Side-chain swaps in a minibinder designed against Spx

The target is the regulatory protein Spx from Limosilactobacillus.

Target sequence: MVNLFFHTNDPSKRKAVQWLTQHGITVSQRNIEKEPLTTPEILDLLALSTDGTDDLISKRSHDTKALQMDARNLTINQLAQAIEKSPHILRNPIIFNDHKMVTGFDQEKMGVFISKHQRRLELNRLLANLKKGTPQVQTELI

Starting binder sequence: MTAEEIARLFREHPRQVLAIGGDYDPATGYYAYDVVLEDGTEAVVYLRVSDEGVEDVRVERLPQ

Predicted complex (target, then binder):
């Protein structure tokens, strides 16, 4: 199971849910506009990120631009409180489990949420289908 | 499937393979995929891509 937090039902959020569902991964979705994150929850997300604020903070948000002027000067608690007041500071969506996080939709990095066994099974299926449906330029006509 | 057949399919369909989400190593830029060859040998397929397409595909057979 993975958790997915979103503040906007945008294409990236919809693609992430579709990808997880197609891979048989149970997703727990939370609309953080309707059910806001608490400061402790935001601190847990920050602790999970590998590159801190760069992993979690949207550079394109107007609220981020107003805040980010001094993001390096904020304490971690001040940043968490700002995020609590304005969820659009966060990237959308935030997809995570106990150990791994992907922000936004990046199909090539989503594999961290799949077990190696399941990934092997899916690869075998893909290769079998590609072999059957691969129209080689089999100049078999010749 | 033989190693040669798997490598060919990776080169021909890199985006479909990437959509499965392999083990990415940022230090080398390679994605790794575990496979079993038709003779029962376990192997790892390494794939590296750029904006222009497939840069490299290798199959490394595991000892067993």
């Amino acid at each position: 199971m993975v958790n997915l937090f979103f503040h906007t039902n945008d294409p990236s959020k919809r693609k992430a849910v579709q990808w997880l569902t197609q891979h048989g991964i149970t997703v727990s979705q939370r609309n953080i506009e309707k059910e806001p994150l608490t400061t402790p929850e935001i601190l847990d997300l920050l602790a999970l990120s590998t590159d801190g604020t760069d992993d979690l903070i949207s550079k394109r948000s107007h609220d981020t631009k107003a805040l980010q002027m001094d993001a390096r000067n904020l304490t971690i608690n001040q940043l968490a409180q700002a995020i609590e007041k304005s969820p659009h500071i966060l990237r959308n969506p935030i997809i995570f489990n106990d150990h791994k996080m992907v922000t936004g939709f990046d199909q090539e990095k989503m594999g961290v949420f799949i077990s190696k066994h399941q990934r092997r099974l899916e690869l075998n299926r893909l290769l079998a289908n590609l072999k059957k449906g691969t129209p080689q330029v089999q100049t078999e006509l010749i | 499937m033989t190693a040669e057949e798997i490598a060919r399919l990776f080169r021909e369909h890199p985006r479909q393979v990437l959509a499965i989400g392999g083990d990415y190593d940022p230090a080398t830029g390679y994605y790794a995929y575990d496979v079993v060859l038709e003779d029962g040998t376990e192997a790892v397929v390494y794939l590296r891509v750029s904006d222009e397409g497939v840069e490299d595909v290798r199959v490394e057979r595991l000892p067993q």

Every structure here is computed, and every statement about binding is inferred from those structures rather than measured.

The first variant puts F10E into the starting design, which serves as the template. F10, in the binder's first helix, packs against target L123 and L127. The predicted verdict on binding is much worsened. The variant has no reliable bound pose, probably because a charged carboxylate is a poor substitute for an aromatic ring against two leucines.

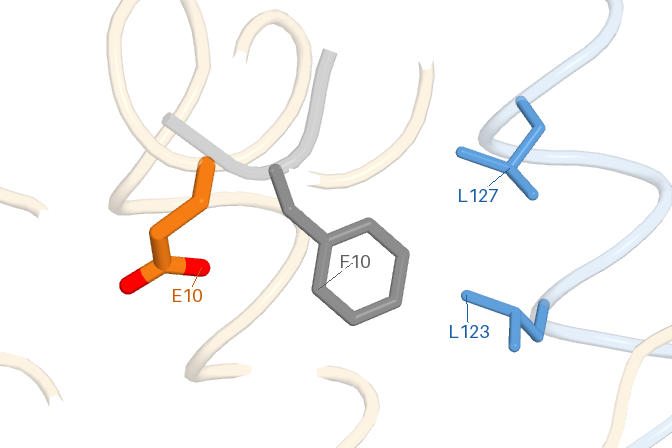
F10E near target L123 and L127, overlaid on the template's pose, with the old side chain gray, the new one orange and target residues blue. Throughout, dashed lines are the polar contacts of just the one model drawn; the text follows the consensus of the predictions, so the two can differ.

The next variant combines L18Y in the second helix with E42K in the third strand. L18 rests on target E108, while E42 has no stable target contact. For binding to the target, the pair is predicted to be harmful. No pose is well defined. Crowding by the tyrosine and the charge reversal are both possible causes.

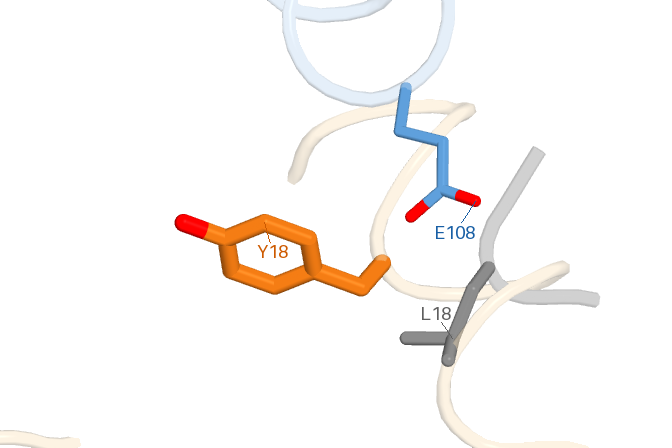
L18Y beside target E108.

G21Y adds a ring at a loop glycine that only grazes target E108, G111 and R119. The swap leaves predicted affinity about the same and is not kept. Y21 packs against target G111, V112 and R119, and binder V36 reaches target R120, but binder L18 loses target E108. The gains and the loss may cancel.

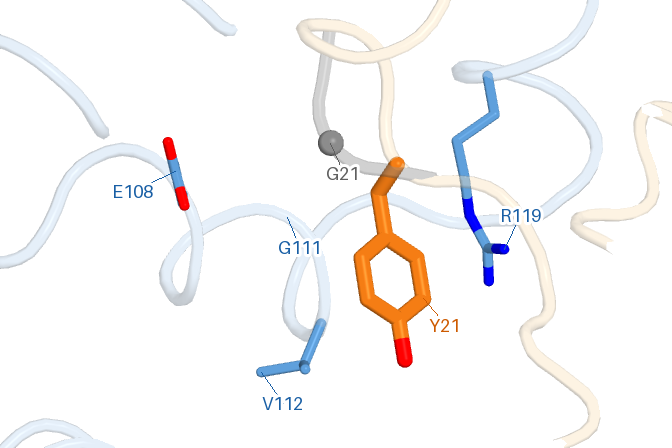
G21Y with target E108, G111, V112 and R119.

Y31E replaces a tyrosine in the second strand that both packs on target E108 and hydrogen bonds to it. Carrying this swap, the binder is expected to bind more weakly than the template. Its placement becomes uncertain, plausibly because the ring is gone and two negative charges would face each other.

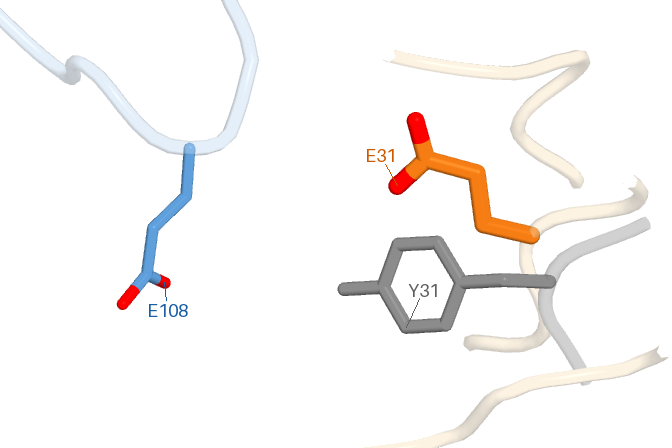
Y31E beside target E108.

E12K and H13T enter together. E12, in the first helix, makes no persistent target contact, and H13, in the following loop, lies against target L130. For this binder, the pair strongly hinders modelled binding. No dependable pose emerges. Threonine may be too short to cover the leucine, although the charge reversal could also contribute.

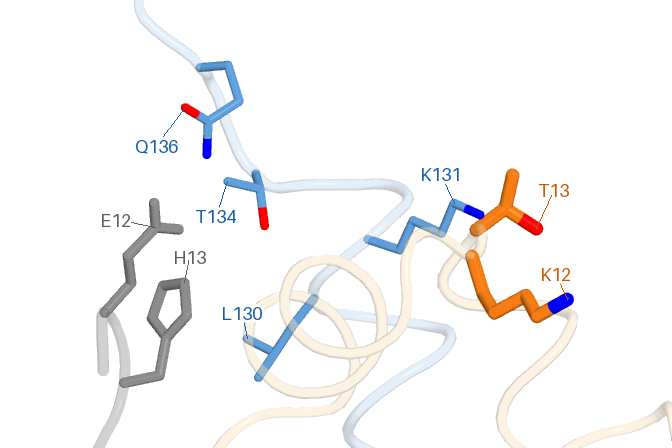
H13T and E12K with target L130, K131, T134 and Q136, overlaid on the template's pose.

Another variant pairs M1I with G21L. The binder's N-terminal M1 packs against target L127 and K131, and G21 lightly brushes target E108, G111 and R119. The computed verdict is worsened binding. The pose is unresolved, and either branched side chain could fit poorly where a flexible residue stood.

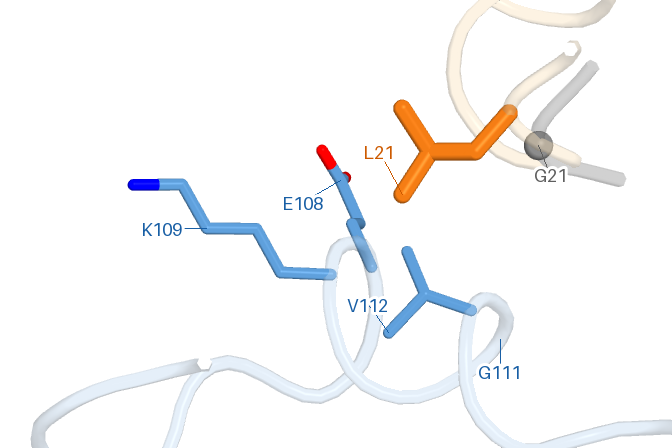
G21L with target E108, K109, G111 and V112.

R8Y is combined with L18K. R8, in the first helix, has only marginal contact with target T134, while L18 packs on target E108. For binding, the combination is predicted to be very harmful. Lysine could in principle pair with the glutamate, but no credible pose forms. Nonpolar packing at position 18 may matter more than charge, though R8Y confounds that reading.

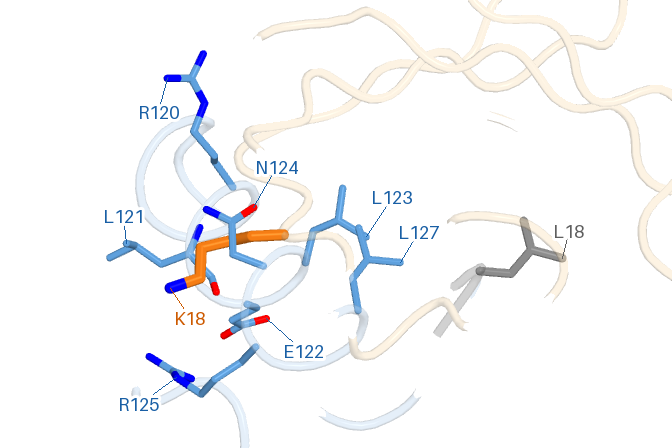
L18K overlaid on the template's pose, with target R120 through R125 and L127.

M1L alone changes the methionine that lies on target L127 and K131. The swap compromises predicted affinity, and the binder no longer settles in a clear pose. Since leucine is similarly hydrophobic, the reach and flexibility of the unbranched methionine may be what counts.

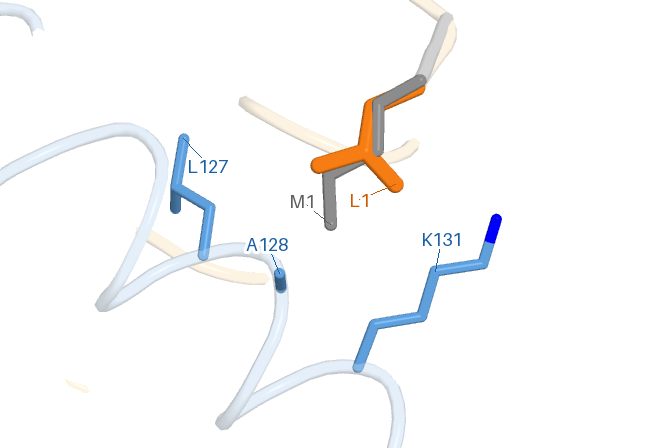
M1L overlaid on the template's pose, with target L127, A128 and K131.

Y24W enlarges an aromatic residue in the first strand that has no lasting contact with the target. With it, the design is probably a stronger binder than the template, and it becomes the new template. W24 packs against target V102 and K109. Binder D23 trades its salt bridges with target K116 and R119 for one with K100, and binder M1 loses target L127. The broader indole likely reaches nonpolar surface that tyrosine leaves uncovered, including the hydrocarbon part of the lysine.

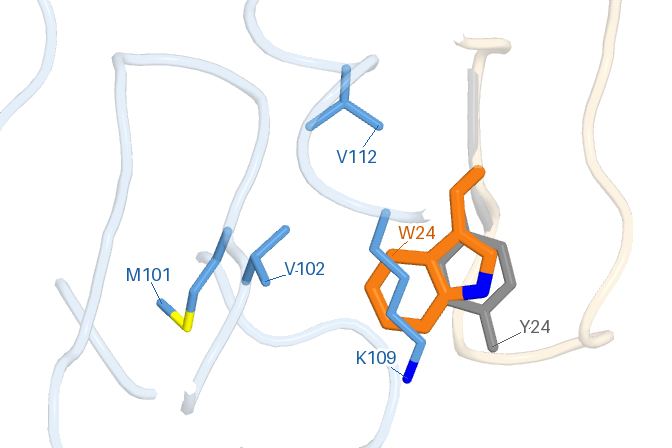
Y24W with target M101, V102, K109 and V112, the old binder overlaid on the new pose.

M1I is next paired with F10H. In this template M1 touches target K131, and F10 packs on target L123 and L127. Together the swaps greatly hinder predicted binding, with no trustworthy pose. A smaller, more polar ring against the leucines is a plausible cause, as is the loss of methionine.

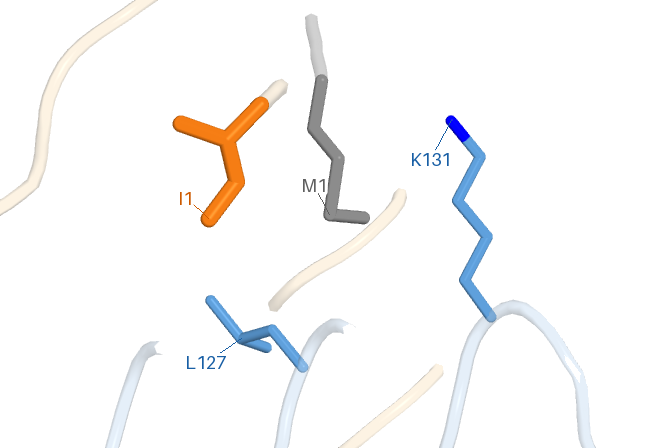
M1I overlaid on the template's pose, with target L127 and K131.

V17F and L18I alter neighbors in the second helix. V17 just reaches target L126, and L18 packs on target E108. The predicted verdict is improved binding, and both swaps pass into the template. F17 packs against target L123, L126, L127 and L130, while I18 keeps the contact with E108. Binder M1 regains target L127, and binder Y31 hydrogen bonds to the backbone of target E108. Binder L9 and F10 give up target L127, and W24 gives up target V102. Better filling of the leucine patch by the ring is the likeliest explanation, although neither swap is tested alone.

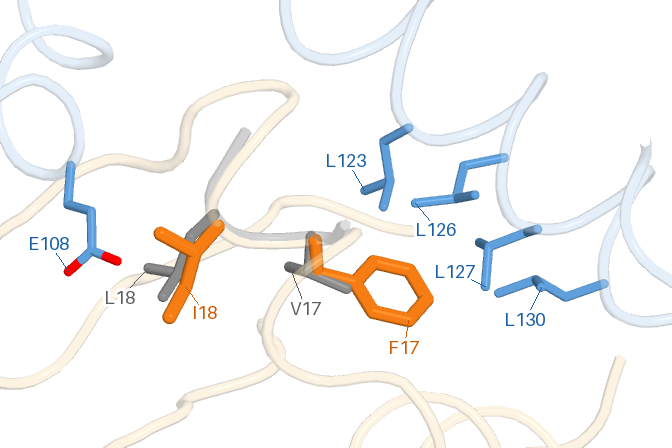
V17F and L18I with target E108, L123, L126, L127 and L130.

I20K puts a charge in the second helix, where I20 packs on target E122, L123 and L126. For binding to the target, the swap is computed to be harmful. K20 still lies against E122 and L126 and forms a salt bridge with E122, and binder W24 adds a backbone hydrogen bond to target K100. Contact with target L123 disappears, however, and the polar gains apparently do not repay that loss.

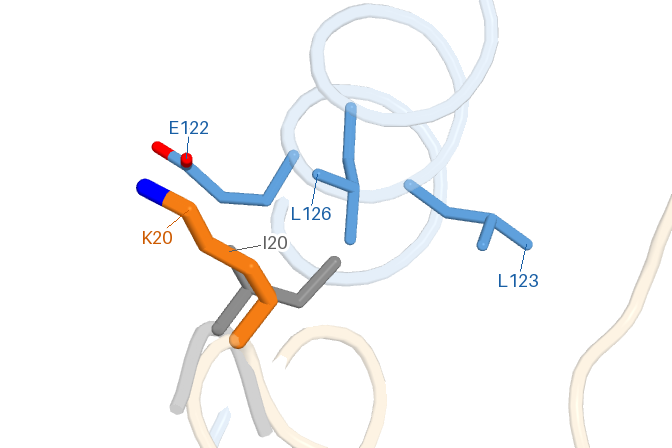
I20K with target E122, L123 and L126.

I20L replaces the same isoleucine, with its contacts to target E122, L123 and L126, by an isomer. The swap severely compromises predicted affinity. L20 keeps E122 and L123 but loses L126. Each replacement at this position drops one target leucine, which suggests that the shape of isoleucine lets it span both, though the contacts do not explain why this loss is the larger.

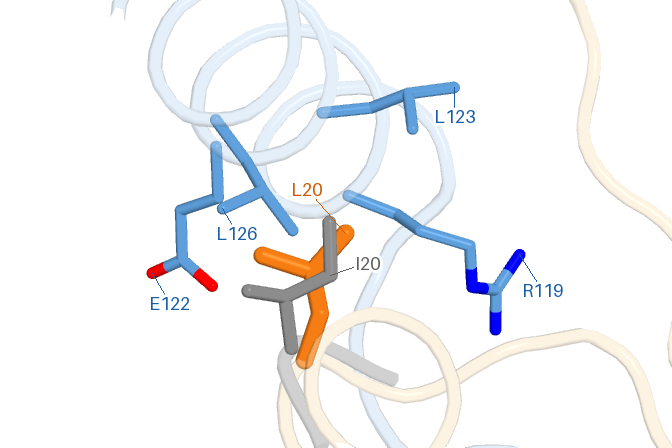
I20L with target R119, E122, L123 and L126.

Q16E in the second helix is combined with D34E in the second strand. Q16 packs on target L126, and D34 now forms a salt bridge with target K116. Carrying both, the binder is expected to bind about as well as the template, which stays in place. E16 retains L126, while the longer E34 packs on K116 and forms salt bridges with both K116 and R120. An extra ion pair may be worth little if it is exposed to water.

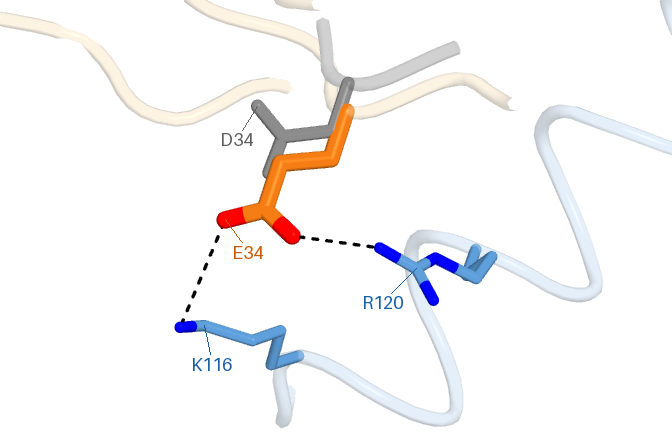
D34E with target K116 and R120.

G21F and D34L add hydrophobic bulk. G21 here skims target G111, I114 and R119, and D34 pairs with target K116. For this binder, the combination markedly hinders modelled binding. F21 packs on target E108, G111 and R119, and L34 lies on target R120 without the K116 salt bridge. Binder D23 switches from target K100 to R119, binder R15 loses its salt bridge with target E108, and binder Y31 loses its hydrogen bond to that residue's backbone. The disrupted polar contacts probably outweigh the new packing, but neither swap can be singled out.

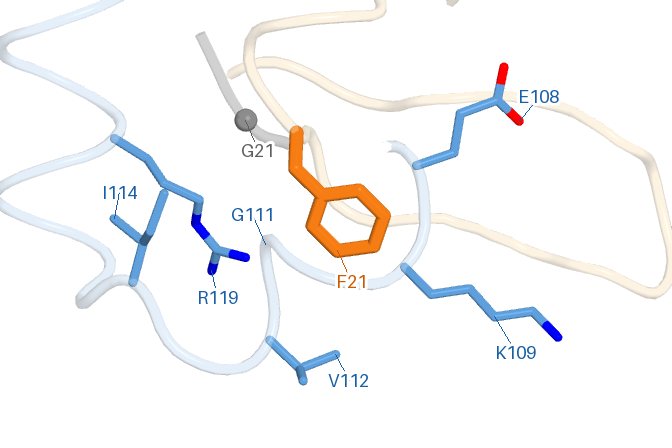
G21F with target E108, K109, G111, V112, I114 and R119.

I18L restores the original leucine, accompanied by D34E. I18 packs on target E108, and D34 pairs with target K116. The computed verdict is worsened binding. L18 keeps E108 and E34 bridges K116 and R120, but binder Y31 loses its hydrogen bond to the backbone of target E108. That loss may contribute, although the contacts offer no clear explanation.

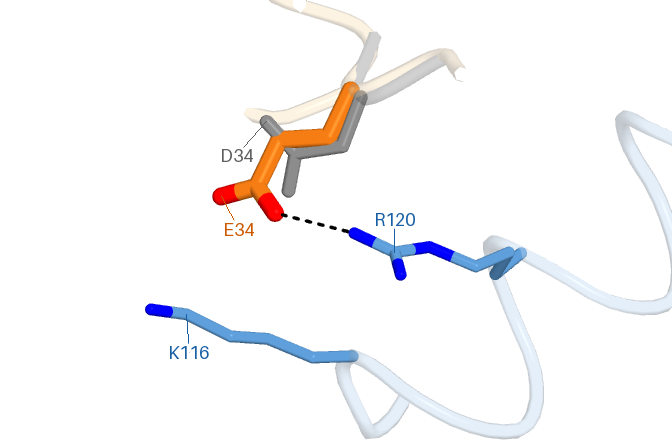
D34E between target K116 and R120.

W24P and D34T change two strand residues. W24 packs on target K109, and D34 forms the salt bridge with target K116. For binding, the pair is predicted to be very harmful, and no convincing pose remains. The variant removes both the indole and the charge, and proline, lacking a backbone NH, may also distort the strand.

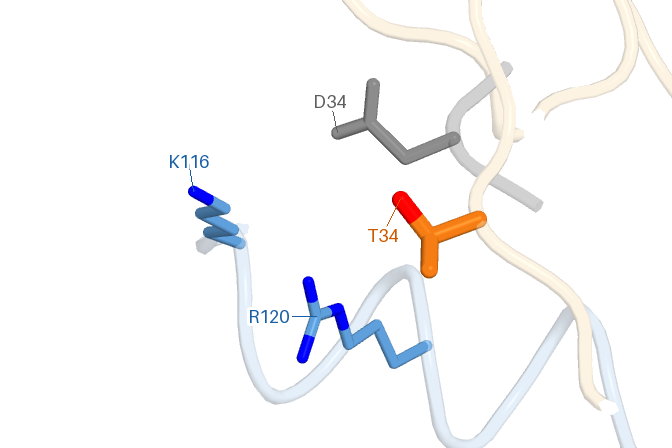
D34T with target K116 and R120.

I18L is then combined with V35A in the second strand. I18 lies against target E108, while V35 is at the fringe of target L123 and L127. The pair boosts predicted affinity, and this variant becomes the template. L18 keeps E108, and A35 only grazes L123. Binder I6 gains packing on target L127, and binder W24 regains target V102 and makes a backbone hydrogen bond to target K100. Y31 again loses its bond to the target backbone, so that bond appears dispensable. Because I18L also occurs in a variant predicted to be weaker, the small alanine may be what lets the binder settle more closely, but it is not tested alone.

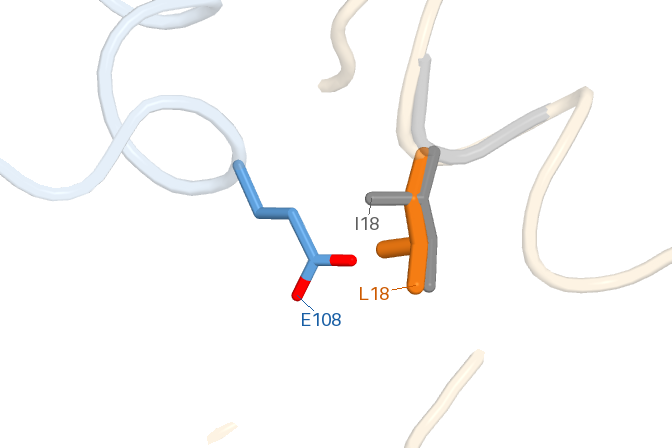
I18L beside target E108.

F17M and W24D replace two aromatic residues. F17 covers target L123, L126, L127 and L130, while W24 packs on target V102 and K109 and bonds to K100 through its backbone. Carrying these swaps, the design is probably a far weaker binder than the template, and neither is kept. No reliable pose is found. Removing both rings likely strips packing from two separate patches, though the share of each is unknown.

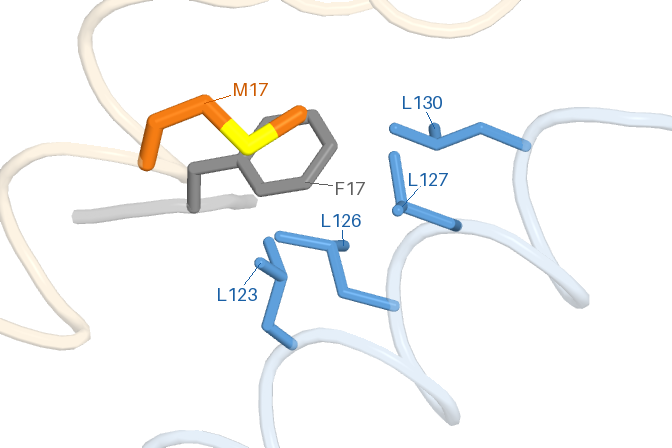
F17M with target L123, L126, L127 and L130.

The best design overall is the template obtained with I18L and V35A. It differs from the start by V17F, Y24W and V35A, with position 18 back at leucine. It is predicted to bind far better than the starting design, and its modelled interface is well defined.

Final binder sequence: MTAEEIARLFREHPRQFLAIGGDWDPATGYYAYDAVLEDGTEAVVYLRVSDEGVEDVRVERLPQ

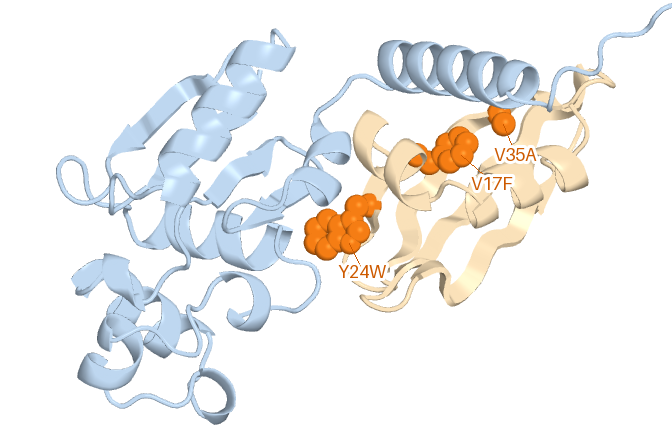
The final complex, with the target pale blue, the binder pale orange and the side chains that differ from the start as orange spheres.

The predictions favor, above all, close nonpolar coverage of the target's helical patch of L123, L126, L127 and L130. On the binder, F17 spans this patch, supported by an aromatic ring at position 10, isoleucine at 20 and methionine at 1, with I6, L9, H13, Q16 and Y33 completing the cover. A small alanine at 35 appears to suit this arrangement. At a second site, the predictions favor tryptophan at binder position 24, against target V102 and K109. Target E108 is met by binder Y31, an aliphatic residue at 18 and a salt bridge from R15. The final model also pairs binder D23 with target K100 and binder E42 with target R120, and rests binder P26 on target T50.

The predictions disfavor charged residues in place of the packing side chains at binder positions 10, 20 and 31, and even conservative leucine swaps at 1 and 20. Variants that remove W24 or the negative charge at 34 also fare badly, although always alongside another swap. Added bulk at 21 and extra salt bridges bring no predicted gain in the variants tried, so the models favor a close fit to the target's nonpolar surface over additional charge pairs.